# Minibinder designs against a PqqD family protein

The target is a PqqD family protein from the Erythrobacter/Porphyrobacter group.

Target sequence: MTDILDQTWRIDDDAVANKVGEETVILHMTSGIYFGLDEIGTLLWEGLKSGATPAAVCNAIVEEYDIERATVESDLRTFLAELAENQLISHA

Starting binder: SKKAVKKARKRLKKKLKKLGKEEIELLGSFSGPDEEEVDEIVEEILSQVDVKLKSMDDEESLEEYEERLKIKVIRFPSSPKKFKKKKR

Predicted complex (target, then binder):
Amino acid sequence: MTDILDQTWRIDDDAVANKVGEETVILHMTSGIYFGLDEIGTLLWEGLKSGATPAAVCNAIVEEYDIERATVESDLRTFLAELAENQLISHA
Amino acid sequence: SKKAVKKARKRLKKKLKKLGKEEIELLGSFSGPDEEEVDEIVEEILSQVDVKLKSMDDEESLEEYEERLKIKVIRFPSSPKKFKKKKR
């Protein structure tokens, strides 16, 4: 069974992103929506861009921050769903 | 008309630049790049948008695109402000 955290996600070709400080600005050219990602969201975005699974990003967050893995996993599932709903990512 | 499309494209690029800068301000970036560096990053994004705009060949398509322009902020539910960083 394929868990969304264990999948490789593809960033949409129309998502144009740039890092600003520790945050990310994304224009989705097709929809015309600017998206802003906070610091942790930026970590996920950069991981997906480099081909990492969300599970790998979760490991990095848990290693760097004092937070429960289950909390990070729940947050990642919510975040991934929102990105997919807005067509910023899709299954690879 | 070719002239009208060129004008609409120029107006749209100006609006995209304004919205991009507004989004950066809404994110609350405080210790990041200065305003000049932010402007440069926005221009890099817009250069890629320019390629897309060239495929939009009529004024009505460009006006529809402009009307769809909006800002959306996606925050991680447990933001960095709630995380305690481990010492190294």

All structures and effects are computed, not measured, with each outcome resting on a prediction model's assessment of the interface.

## Design 1: E23F, I41N

Mutating the starting binder with E23F and I41N is predicted to improve binding, and this design becomes the template. In helix 1, F23 gives up a hydrogen bond to the backbone of target G36 but adds V25 to its contacts with Y34, F35 and G36. In helix 2, N41 hydrogen-bonds to target N18 through its side chain. Either nonpolar coverage or amide pairing could explain the gain.

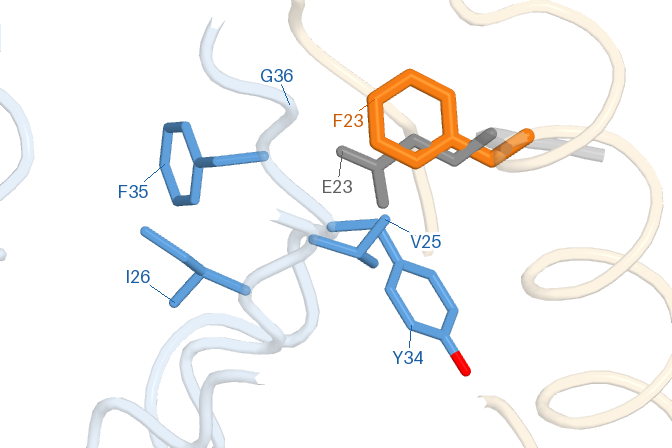
E23F near target V25, Y34, F35 and G36, with the old side chain gray, the new one orange and target residues blue. Each close-up shows one of several predicted models, with close polar atoms joined by dashes; the description keeps to bonds found in a majority of the models.

## Design 2: E37R, K72I, V73I

E37R, K72I and V73I together are computed to be unfavorable and are discarded. Binder positions 37 and 73 contribute little contact before or after. In the binder's strand, I72 retains backbone pairing but loses lysine's salt bridge to target E82 and hydrogen bond to N86, a plausible cost.

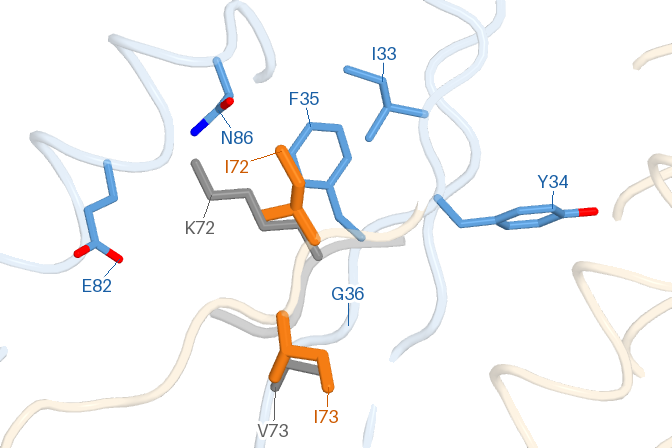
K72I and V73I beside target I33, F35, E82 and N86.

## Design 3: L19W, E44N, Y65T, F76L

The combination of L19W, E44N, Y65T and F76L is expected to reduce affinity, so the template stands. Despite its size, W19 only grazes target Y34. T65 loses tyrosine's hydrogen bond to the target M29 backbone, and L76 leaves target I40, D75 and L76, lying instead against F79 and E82. The penalty cannot be assigned to one mutation.

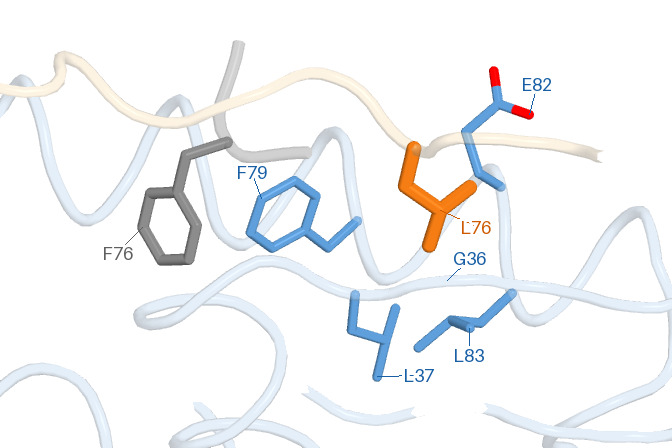
F76L near target F79 and E82, with the old binder superimposed on the new pose.

## Design 4: G20A, L69T, R75A

G20A, L69T and R75A are predicted to be harmful and are dropped. Binder A20 meets target Y34 more fully and T69 still touches G32, but A75 largely loses arginine's contact with target D38. Removing a positive charge beside that aspartate may contribute.

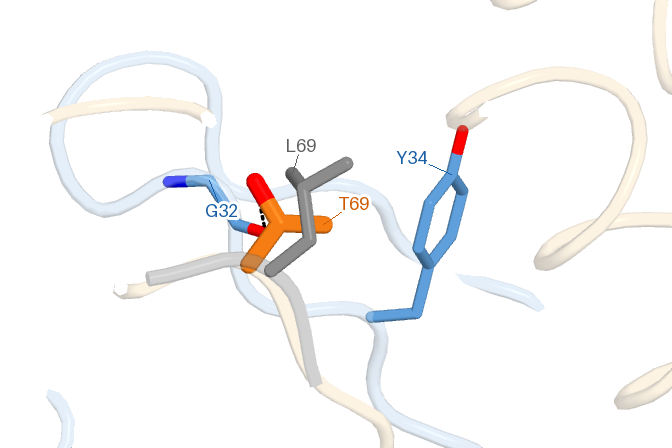
L69T beside target G32 and Y34.

## Design 5: I71L

I71L is predicted to be neutral, leaving the template unchanged. Both isomers rest against target Y34, suggesting that this strand position is indifferent to where the side chain branches.

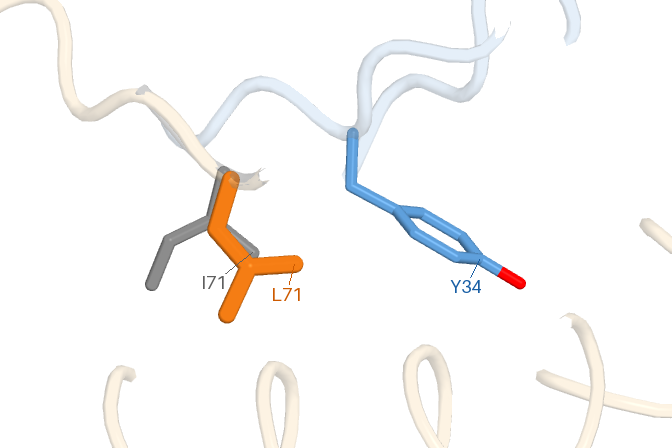
I71L beside target Y34.

## Design 6: R68Q, I71V, K84I

Together, R68Q, I71V and K84I are expected to enhance affinity, giving a new template. Binder Q68 loses a hydrogen bond to the target T30 backbone, V71 recedes from Y34, and I84 preserves backbone pairing with D66. These contacts do not explain the gain.

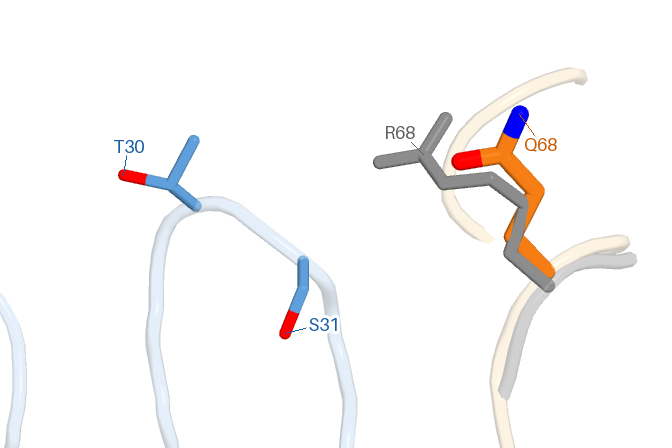
R68Q near target T30 and S31.

## Design 7: L19I, F23K, K70L

L19I, F23K and K70L are predicted to be strongly deleterious and are rejected. Binder I19 and L70 reproduce the previous contacts, whereas K23 keeps target F35 but loses Y34 and G36. A charge on this largely nonpolar patch is the likeliest cause, though it is not tested alone.

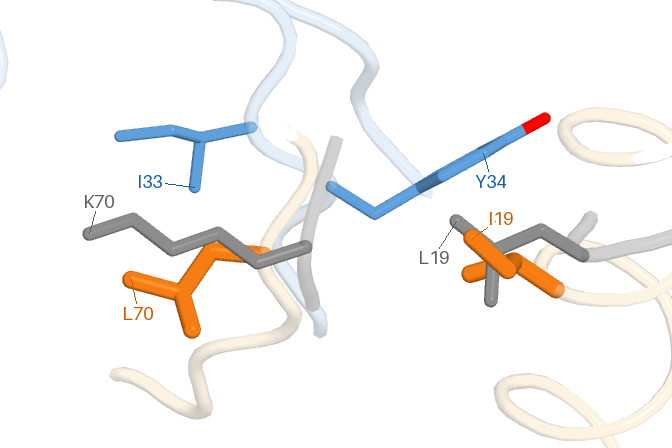
K70L and L19I beside target I33 and Y34.

## Design 8: G20A, N41V, R75V

Binding is predicted to be impaired by G20A, N41V and R75V, and none is kept. Binder V41 touches target N18 and V20 but cannot form asparagine's side-chain hydrogen bond. A20 again presses against target Y34, while position 75 remains peripheral. The lost bond or crowding at position 20 may be responsible.

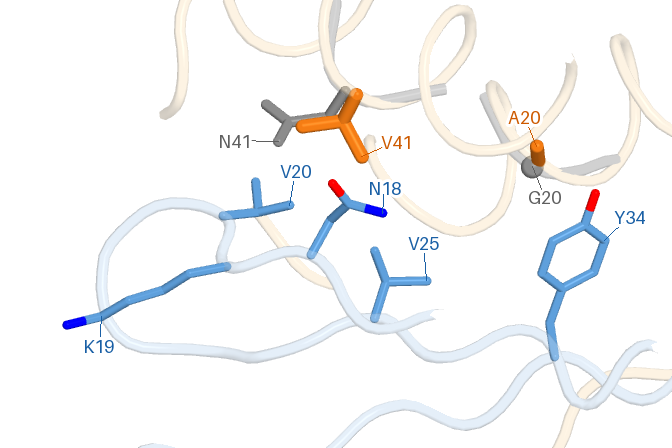
N41V and G20A near target N18, V20, V25 and Y34.

## Design 9: L69D, V71I

The pair L69D and V71I is computed to be highly unfavorable, and the template stays. Binder D69 largely withdraws from target G32, while position 71 remains in slight contact with Y34. Since I71 was present in earlier templates, the carboxylate replacing leucine just before the strand is the stronger suspect.

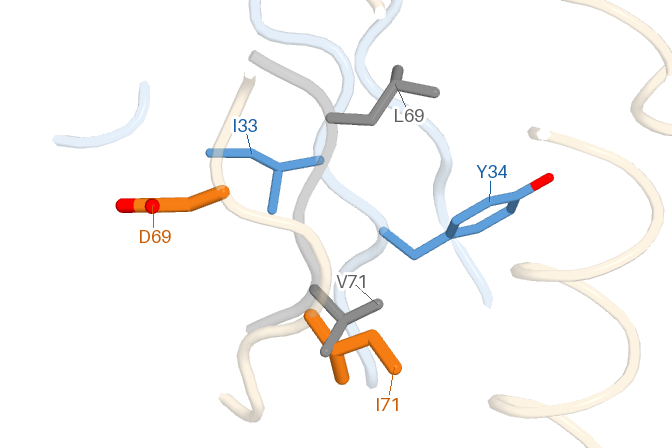
L69D and V71I near target I33 and Y34, with the old binder superimposed on the new pose.

## Design 10: I24L, L27A, E44P, V71I

I24L, L27A, E44P and V71I are expected to reduce affinity sharply and are set aside. Binder L24 loses target V20, and A27 makes no stable contact. Proline may also distort helix 2, where nearby N41 loses its hydrogen bond to target N18.

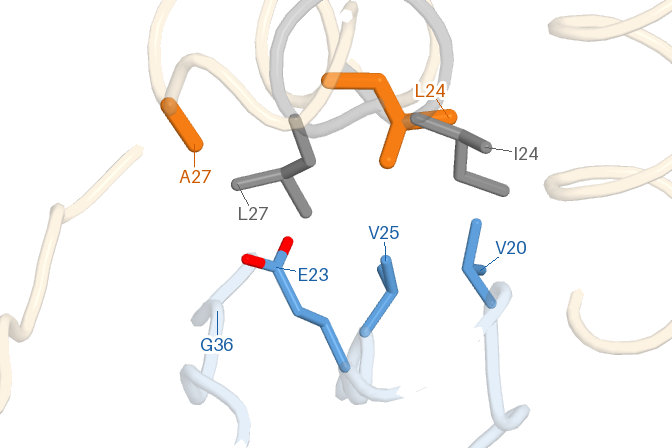
I24L and L27A near target V20, E23, V25 and G36.

## Design 11: F23V

F23V alone is predicted to be beneficial and enters the template. Valine contacts target V25, Y34 and F35, relinquishing G36. Binder L27 now reaches target E23 and L37, and binder E37 hydrogen-bonds to the G21 backbone. A compact hydrophobic side chain may let the surrounding binder settle closer.

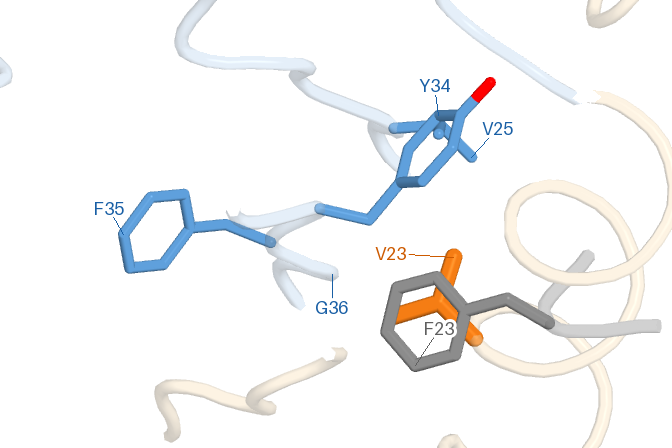
F23V against target V25, Y34, F35 and G36.

## Design 12: S29R, K52F, I74L, F76L

S29R, K52F, I74L and F76L are jointly predicted to be helpful, and all are carried forward. Binder R29 lies along target E23 and forms a salt bridge with E39, suiting this acidic region. F52 covers target M29 and T30, and L74 exchanges F79 for L37. Unlike in design 3, binder L76 stays against target I40, D75 and L76, so its fit appears to depend on context. No mutation can be credited individually.

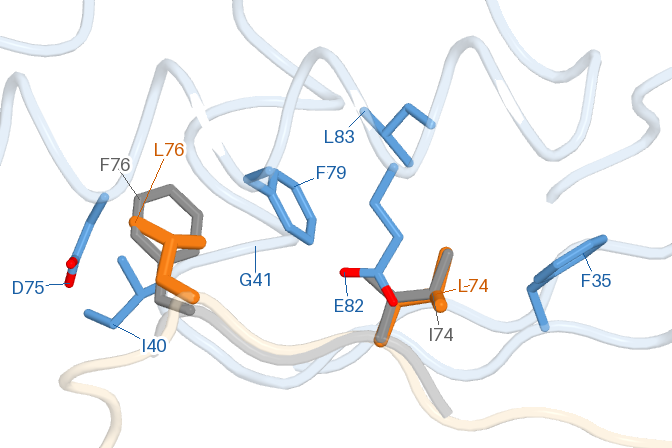
I74L and F76L among target F35, I40, D75, F79 and E82.

## Design 13: K70E, F83V, K85S

K70E, F83V and K85S are predicted to impair binding and are not retained. Binder E70 preserves the strand pairing, but V83 loses phenylalanine's contacts with target I40, I61, Y65 and I67, and S85 loses salt bridges to E39 and E64. The binder's tail probably benefits from both hydrophobic bulk and positive charge.

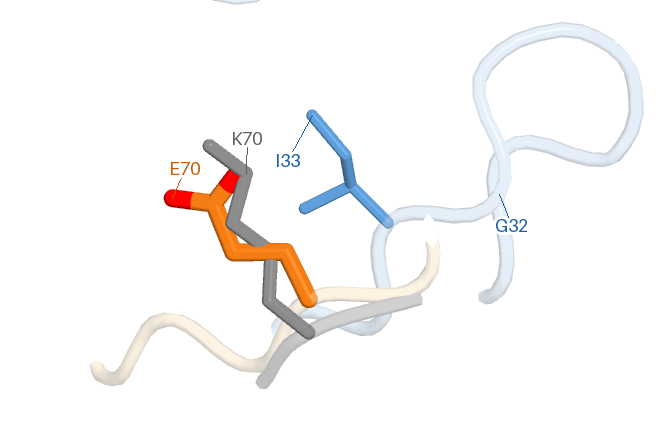
K70E beside target G32 and I33.

## Design 14: G20L

G20L is computed to be unfavorable, so glycine stays. Leucine adds contact with target V25 and Y34, yet binder L16, V23 and P33 lose contact with target L27, F35 and V20, respectively. Together with both G20A designs, this suggests that a side chain here props the surfaces apart.

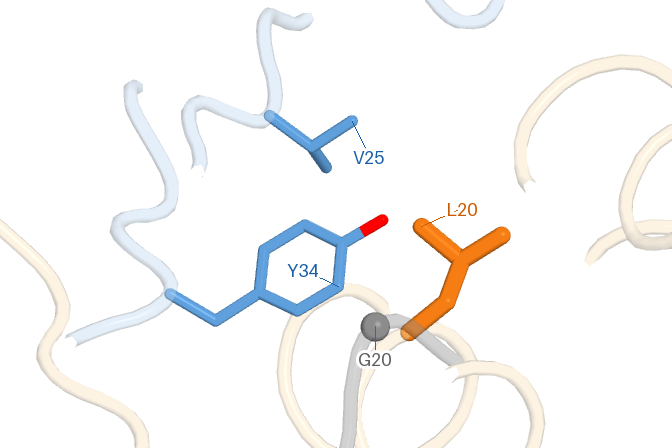
G20L against target V25 and Y34.

## Design 15: S78H

S78H is predicted to be harmless but offers no clear gain and is not adopted. Histidine preserves this loop position's backbone and side-chain hydrogen bonds to target D75. Its added contact with target T71 apparently matters little.

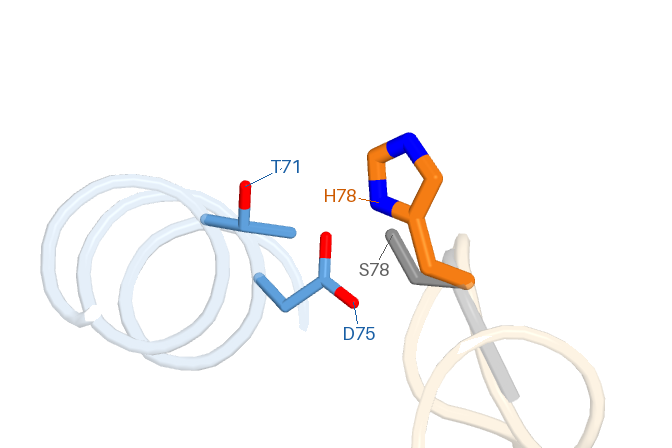
S78H beside target T71 and D75.

## Design 16: L19S, P33A, E44D, L46K

Affinity is expected to fall with L19S, P33A, E44D and L46K, and the template is kept. Binder S19 and A33 still touch target Y34 and V20, but offer less nonpolar surface, and binder L16 loses its backbone hydrogen bond to Y34. These changes may outweigh a new hydrogen bond from D44 to target N18.

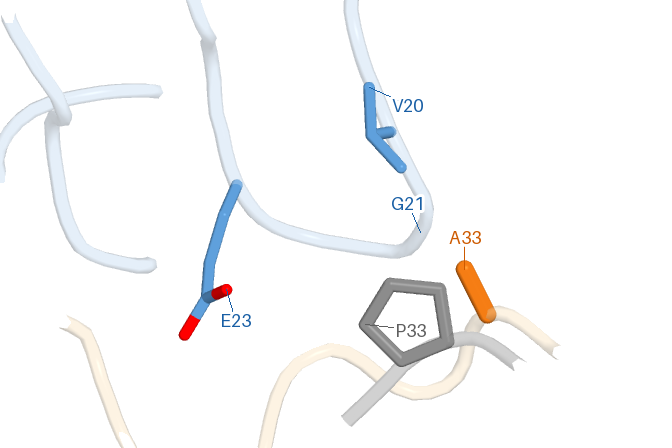
P33A near target V20, G21 and E23.

## Design 17: V49P, Q68D, R75M

V49P, Q68D and R75M are predicted to be very harmful and are discarded. Binder P49 loses target V16, L27 and M29 and may disrupt helix 2. D68 lacks the backbone hydrogen bonds to target T30 and S31 that Q68 makes in the current template, and M75 forfeits a salt bridge with D38. Each loss could contribute.

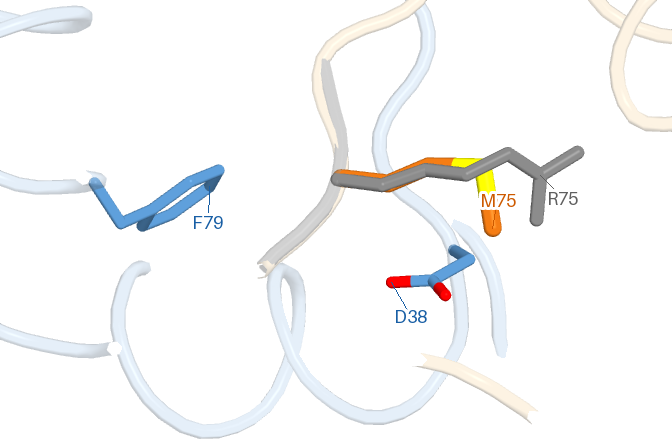
R75M near target D38 and F79.

## Final design and target preferences

Design 12 is the best overall, with a confidently modelled interface and much stronger predicted binding than the start. It carries E23V, S29R, I41N, K52F, R68Q, I71V, I74L, F76L and K84I.

Final binder: SKKAVKKARKRLKKKLKKLGKEVIELLGRFSGPDEEEVDENVEEILSQVDVFLKSMDDEESLEEYEEQLKVKVLRLPSSPKKFIKKKR

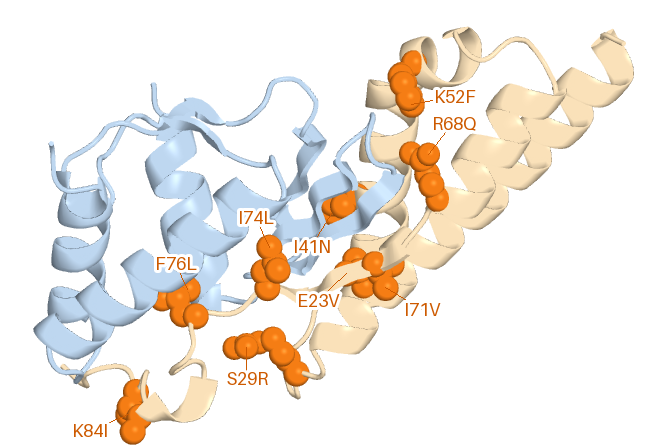
The final complex, with the target pale blue, the binder pale orange and side chains that differ from the start as orange spheres.

The predictions favor a binder strand, through positions 70, 72 and 74, that pairs with the backbone of target G32, Y34 and G36. Around it, nonpolar binder residues 16, 19, 23, 24 and 49 cover target V16, V20, V25, L27, M29 and Y34, while L76 and F83 meet the helical face around I40. The single mutations give the clearest guidance: valine is preferred to phenylalanine at position 23 and glycine to leucine at 20, while 71 and 78 tolerate some variation.

Evidence from combined mutations is less certain, but favors hydrogen bonding from binder N41 to target N18, from K72 to N86, and from Y65 and Q68 to the backbone of M29 through S31. Basic residues at binder positions 29, 75 and 85 complement target D38, E39 and E64. The predictions argue against added bulk at binder position 20, charge at 23 or 69, proline within helix 2, and smaller side chains at 27, 65 or 83.